Engineer: Which surface of the target does this nanobody cover?

Analyst: It covers a helix and the neighbouring strands of an FAD-binding domain-containing protein from Micrococcaceae, where hydrophobic side chains lie among charged ones. All structures and outcomes here are computed from predicted complexes and their interfaces, not measured.

Engineer: The target sequence is: MVTPALAETTTTIVIGSGFSGLAVAAELNRQGIDAIVVDSFRPSGPGSPAPNTGGISLDALSERTNILRLLEHYALRHELDIRPGTSPLQLNRLGTDAPTEHQWTVLTADGTLSAHSVVFTRGALNQLRRVLHSVGLSTSHELASVMHSLGLYLVGVGDLVVPTTHEILHQAKRAGASISARMAARNSIAVLIPA

The starting nanobody is: QVQLQESGGGLVQAGGSLRLSCAASGSILIFYRYGWYRQAPGKQRELVAVITRRRTNSADSVKGRFTISRDNAKNTVYLQMDSLRPEDTAVYYCNAKRFLVKGESYWGQGTQVTVSS

A model of the two together, with the target as the first chain:
Amino acid sequence: MVTPALAETTTTIVIGSGFSGLAVAAELNRQGIDAIVVDSFRPSGPGSPAPNTGGISLDALSERTNILRLLEHYALRHELDIRPGTSPLQLNRLGTDAPTEHQWTVLTADGTLSAHSVVFTRGALNQLRRVLHSVGLSTSHELASVMHSLGLYLVGVGDLVVPTTHEILHQAKRAGASISARMAARNSIAVLIPA
Amino acid sequence: QVQLQESGGGLVQAGGSLRLSCAASGSILIFYRYGWYRQAPGKQRELVAVITRRRTNSADSVKGRFTISRDNAKNTVYLQMDSLRPEDTAVYYCNAKRFLVKGESYWGQGTQVTVSS
């Protein structure tokens, strides 16, 4: 018999614990948004190597390395909840019921995480496409707006061009602003609807 | 390098209380998450409670009865167990996970808690 795993809740689950994930976690913390960072999904099947990312200069790589060290220091000082080695097994949307505080669940070997928003980072594009398909969406030029209305965000991921360090940091800031706005809108609805 | 040692287990009557301690042999500031787990005979090990600086949480089966806390100055994590029931009988283990290091999870040797009716 399998013993029930611990269920935890947070505002945002960040999938990916690399540079982009730490950048998101740090920025969310600066904005007062609670988050849990997990690892990326395991690579799907053989033959899914990292894309060729030619074009990043030695100066840009050095800058990213320096900022990463600052992000790691920040994460340590503020005890951000970063769980390396905890990879998601399954990501599901809770039903289409009335708005709830937590619309997304992530199953892990250590238990289930529930959150209002999910941020996908490098290496998560295939998993994001599966999630979007499961909720009836296809990839299109207005995809970002629809994703944000569902609480889904993409930071540090590009199809053809690797985002610069500055672009990643900017994406993290905008994701935080959007998450905050979405939380504020839900709180207003929750006040009007009796518990 | 870092070792965890549980203590405070024992035999107690139903309705009683125990406080478990998990002492670390080094600074606990390098760890981001502590957990208490338990394993009853013939069952799988289960997570009972977890603490970080920012959050605590506990399993539904013990919510309201068990409280996890930490004392950084003493490098110790506690599990206060109140209103104990016979089904709480198990070996209790402390676990700590190191910050930013994949796969580094540390376990204590366990302490037995037996709750008699």

With that as the baseline, what do L29G, R53G and L100I do together?

Analyst: Binder Leu29 in CDR1 grazes target Leu76, Arg53 in CDR2 rests against target Glu79, and Leu100 in CDR3 lies on target Glu72 and Ile82. The variant is expected to be a weaker binder. It has no reliable placement on the target. The glycines may loosen the loops, but no substitution can be blamed individually.

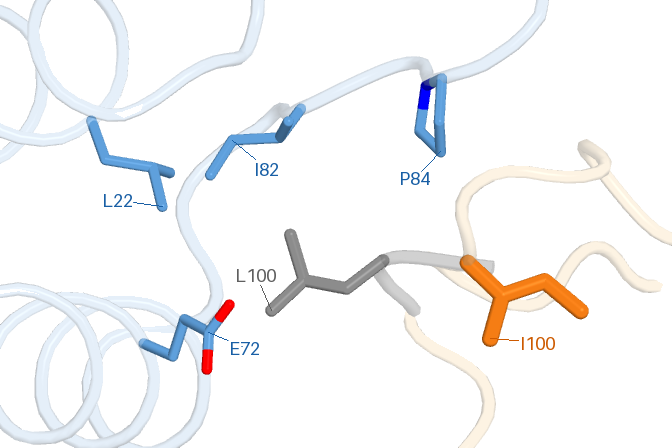
L100I overlaid on the baseline pose near target Glu72 and Ile82, with the old side chain gray, the new one orange and target residues blue. These views use one predicted model apiece and draw its polar contacts as dashes; the text goes by what most predictions agree on, which may be fewer bonds.

Engineer: What about R55K, A59G and F99W?

Analyst: In CDR2, Arg55 forms salt bridges with target Asp34 and Asp81, hydrogen-bonds to the Ala35 backbone and leans on Ile36, while binder Ala59 brushes target Leu6. Phe99 in CDR3 covers target Ala75, Leu76 and Ile82. These substitutions are expected to reduce affinity. The pose is uncertain, though disturbing either well-connected side chain could be costly.

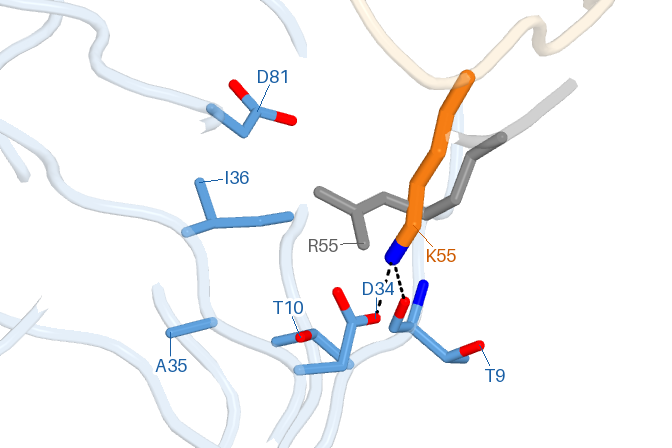
R55K with target Asp34, Ala35, Ile36 and Asp81.

Engineer: And K97R?

Analyst: Lys97 in CDR3 makes a salt bridge with target Asp110. Arginine is expected to give a weaker binder. No dependable pose emerges, but since the charge is preserved, side-chain shape may matter here.

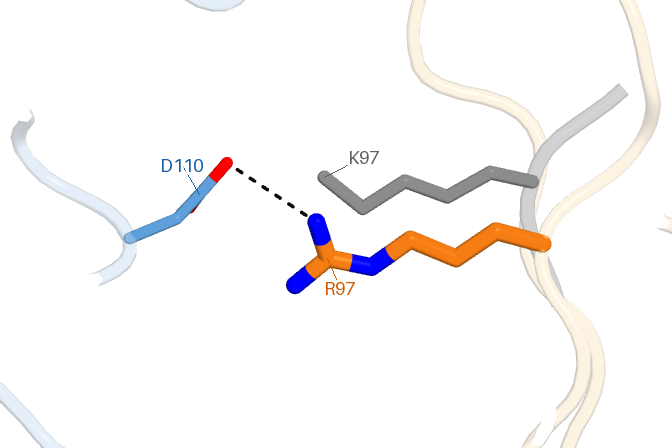
K97R beside target Asp110.

Engineer: How does R33E fare?

Analyst: Arg33 in CDR1 has no consistent contact with the target. Reversing its charge is expected to reduce affinity. The variant cannot be placed with confidence, and the contacts do not explain the result.

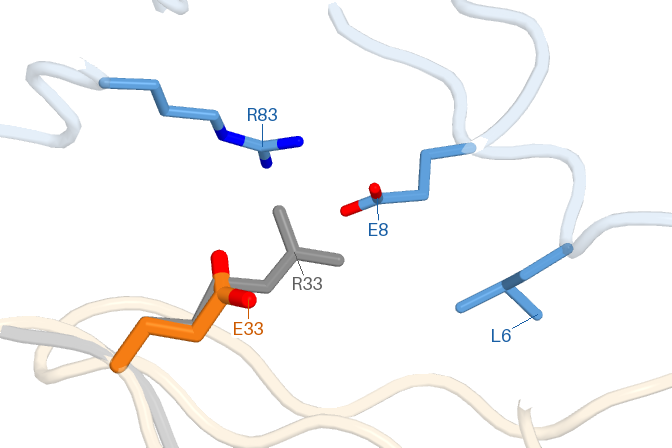
R33E overlaid on the baseline pose, with target Leu6, Glu8 and Arg83.

Engineer: What does R55K do alone?

Analyst: It replaces the CDR2 arginine that bridges target Asp34 and Asp81. This variant is expected to be a weaker binder. Its pose is unresolved, but lysine probably cannot reproduce the way arginine's broad, flat guanidinium group engages several partners at once.

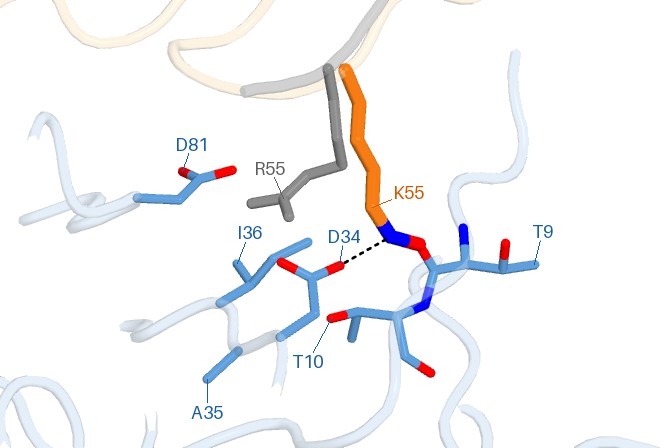
R55K among target Thr10, Asp34, Ala35, Ile36 and Asp81.

Engineer: How about N57D, F99L and L100F?

Analyst: Asn57 in CDR2 hydrogen-bonds to the backbone of target Ala7, while binder Phe99 and Leu100 sit against the target helix and Ile82. The combination is expected to reduce affinity. There is no trustworthy pose to inspect. The added negative charge may suit this rather acidic surface poorly, or the exchanged hydrophobic shapes may fit less well.

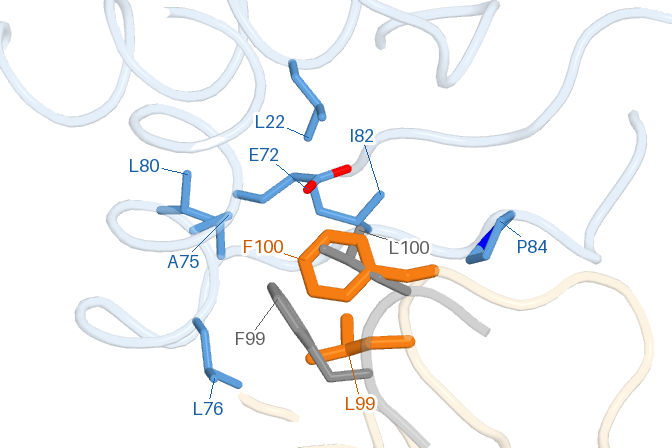
F99L and L100F with target Leu22, Glu72, Ala75, Leu76 and Ile82.

Engineer: And N57F, F99Y and L100F?

Analyst: The same contacts are involved: the target's Ala7 backbone, helix and Ile82. A weaker binder is expected, so the starting design remains the baseline. The binding geometry is unclear. Crowding is plausible, as every replacement is larger, but the effects cannot be separated.

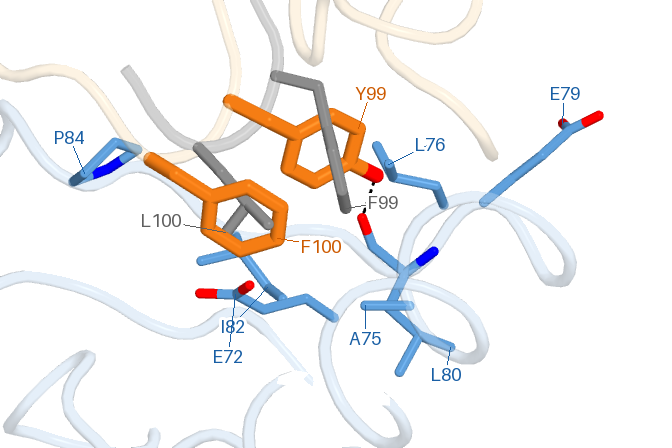
F99Y and L100F with target Glu72, Ala75, Leu76 and Ile82.

Engineer: What happens with R54S?

Analyst: Arg54 in CDR2 hydrogen-bonds to target Asn29 and the His78 backbone. Serine is expected to leave affinity about the same, and it is not carried forward. It makes no lasting target contact, while binder Thr52 gains a hydrogen bond to target Asp81. Perhaps that compensates, or perhaps the arginine's bonds contribute little.

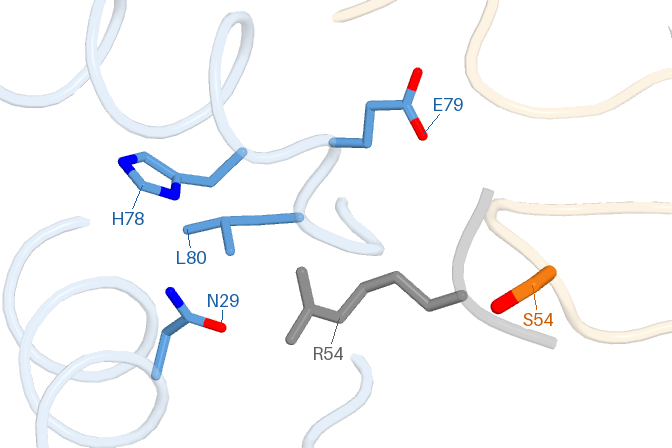
R54S near target Asn29, His78, Glu79 and Leu80.

Engineer: What about L29F, N57S and K102A?

Analyst: Binder Leu29 skims target Leu76, and binder Asn57 bonds to the target's Ala7 backbone. Lys102 in CDR3 forms a salt bridge with target Asp39 and rests on Pro84. This variant is expected to be a stronger binder and becomes the baseline.

Phe29 has no stable target contact, Ser57 lightly touches target Leu6 and Glu8, and Ala102 meets target Phe41. The pose also shifts. Binder Ile30 and Phe31 settle on target Leu76 and Glu72 respectively, and binder Arg33 pairs with target Asp110. Binder Tyr32 leaves target Arg83, and binder Arg54 loses its earlier hydrogen bonds. The gain may come from better seating of CDR1, though no single substitution can take the credit.

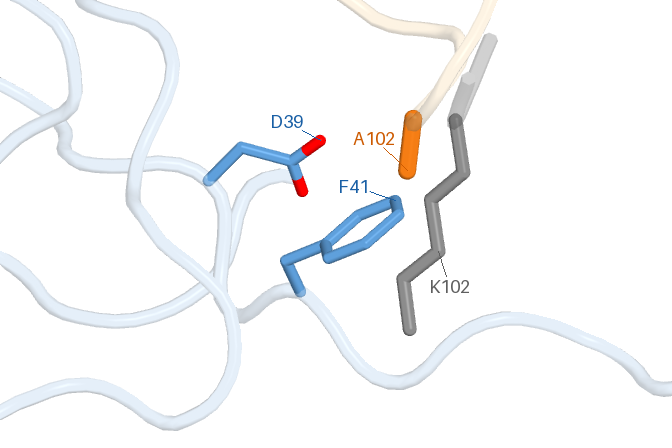
K102A near target Asp39 and Phe41, with the old binder overlaid on the new pose.

Engineer: From that baseline, what does S57Y do?

Analyst: Binder Ser57 makes only glancing contact with target Leu6 and Glu8. Tyrosine is expected to reduce affinity sharply. No convincing pose results, and a reasonable inference is that a large ring lacks room beside this target strand.

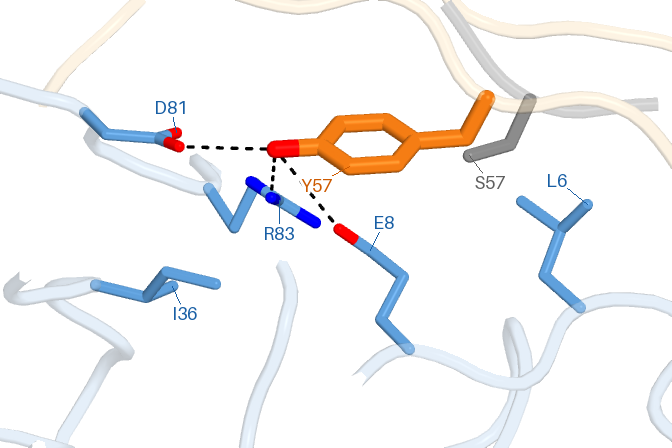
S57Y with target Leu6, Glu8, Ile36, Asp81 and Arg83.

Engineer: And R33N?

Analyst: In this baseline, binder Arg33 has its salt bridge with target Asp110. The variant is expected to be a much stronger binder, and it becomes the new baseline. Asn33 trades that bridge for a hydrogen bond to the backbone of target Ile82. Binder Phe31 adds contact with target Leu76, and binder Thr52 nestles against target Asp81 and hydrogen-bonds to it, although binder Arg55 loses a salt bridge to target Glu8.

A short, neutral amide probably lets the binder sit more snugly on this strand. Removing positive charge seems an incomplete explanation, given the result for glutamate in the starting design.

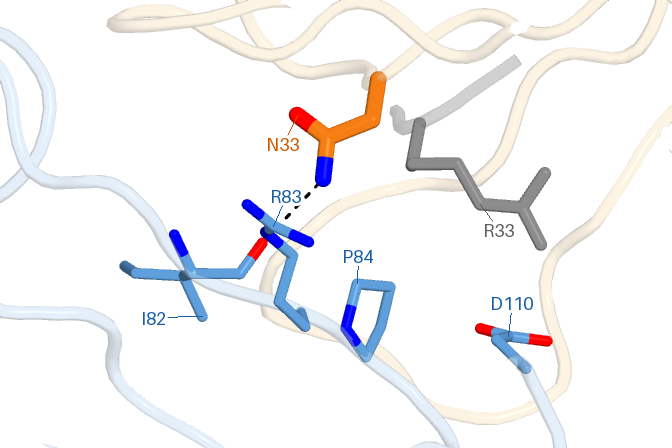
R33N with target Ile82, Arg83, Pro84 and Asp110.

Engineer: How does R98N compare?

Analyst: Arg98 in CDR3 forms a salt bridge with target Glu72 but also lies near the like charge of target Arg69. Asparagine is expected to reduce affinity greatly. It hydrogen-bonds to Glu72, but binder Asn33 and Thr52 lose their bonds to the target strand. New contacts from binder Arg54, Arg55 and Phe99 apparently do not compensate. The salt bridge may help hold the whole pose in place.

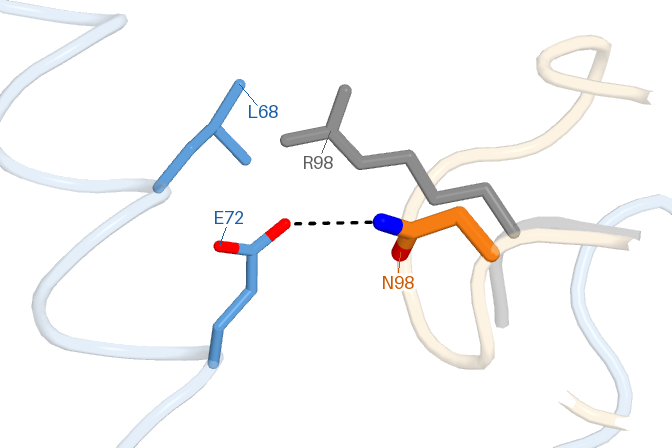
R98N beside target Leu68 and Glu72.

Engineer: And R98E?

Analyst: This reverses the charge of the same arginine, near target Arg69 and Glu72. A much weaker binder is expected. Binder Phe99 gains contact with target Glu72, but Glu98 now puts a negative charge beside that acid. Both substitutions at this position suggest that pairing with Glu72 outweighs any repulsion from Arg69.

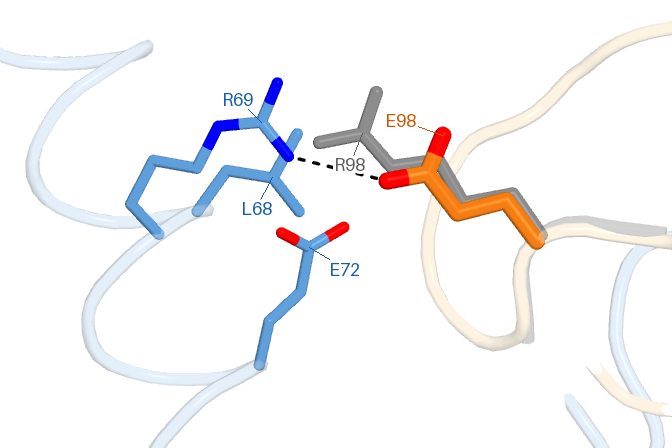
R98E with target Leu68, Arg69 and Glu72.

Engineer: What does S57G change?

Analyst: Binder Ser57 now lies against target Glu8. Expected affinity is essentially unchanged, so serine stays. Gly57 just reaches target Leu6, and binder Arg55 swaps its salt bridge with target Asp81 for one with Glu8. The serine hydroxyl seems dispensable, and small size may be what counts.

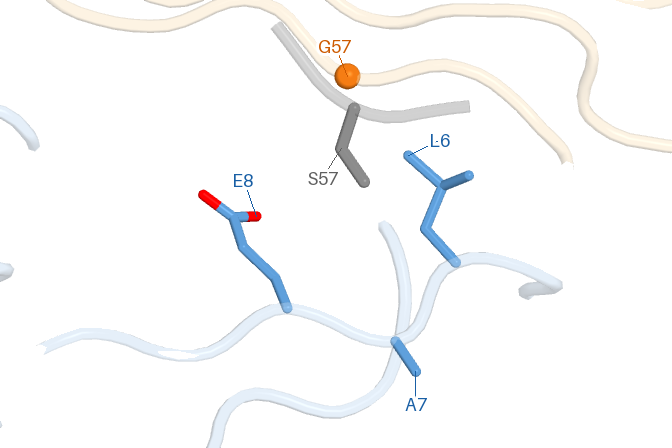
S57G beside target Leu6, Ala7 and Glu8.

Engineer: What about I30R, F31L and R53P?

Analyst: Binder Ile30 and Phe31 in CDR1 and Arg53 in CDR2 all touch target Leu76, and Phe31 also meets target Glu72. The variant is expected to bind about as well as the baseline, which is retained. Leu31 keeps the ring's partners, Arg30 only brushes target Leu76, and Pro53 grazes target Leu80. Binder Leu100 loses contact with target Leu68, while binder Arg98 is no longer close to target Arg69. Lost packing and eased repulsion may offset each other.

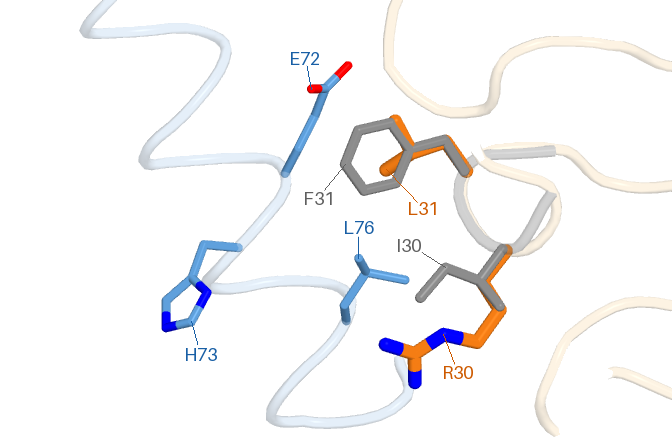
I30R and F31L with target Glu72, His73 and Leu76.

Engineer: And F31L and R53P with F99I?

Analyst: Binder Phe31 and Arg53 have those same helix contacts, and binder Phe99 covers target Ala75, Leu76 and Ile82. Little change in affinity is expected, and the baseline stands. Leu31 again lies on target Glu72 and Leu76, Pro53 rests against target Glu79, and Ile99 only skims the hydrophobic patch. Binder Arg98 again sits clear of target Arg69, which might balance the looser packing.

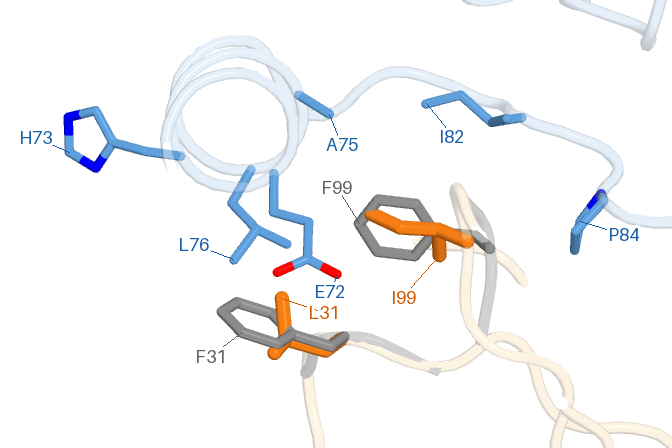
F31L and F99I with target Glu72, Ala75, Leu76 and Ile82.

Engineer: Which design comes out best overall?

Analyst: The one carrying L29F, R33N, N57S and K102A. It is expected to be a much stronger binder than the starting design, although its predicted interface is only moderately confident.

Its sequence is: QVQLQESGGGLVQAGGSLRLSCAASGSIFIFYNYGWYRQAPGKQRELVAVITRRRTSSADSVKGRFTISRDNAKNTVYLQMDSLRPEDTAVYYCNAKRFLVAGESYWGQGTQVTVSS

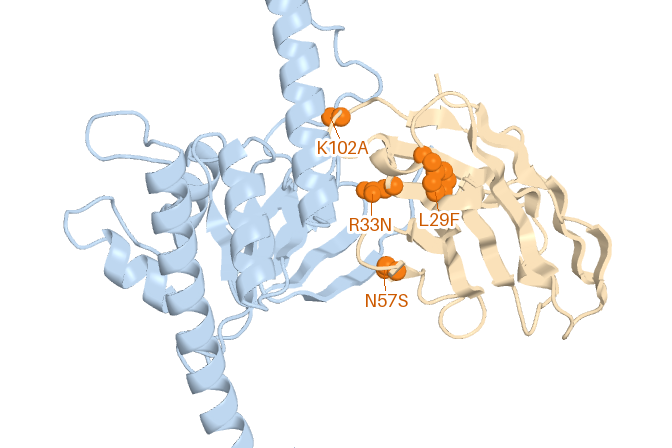
The whole final complex, with the target pale blue, the binder pale orange and the side chains changed from the start as orange spheres.

Engineer: So what does this target want from a binder?

Analyst: The predictions favor hydrophobic cover over the target helix and Ile82. Binder Ile30, Phe31 and Phe99 gather around target Leu76, while binder Leu100 reaches target Leu22, Leu68, Leu71 and Ile82. Aromatic rings appear optional at binder positions 31 and 99, at least in the combinations tried.

They also favor specific polar partners: binder Arg98 for target Glu72, binder Arg55 for target Asp34 and Asp81, and the short, neutral amide of binder Asn33 for the target's Ile82 backbone. Binder position 57 is best kept small.

They disfavor bulk at binder position 57, acidic residues at 33 or 98, and loss of the positive charge at 98. Even exchanging lysine and arginine at 55 or 97 is expected to reduce affinity in the starting design, so side-chain shape appears to matter alongside charge.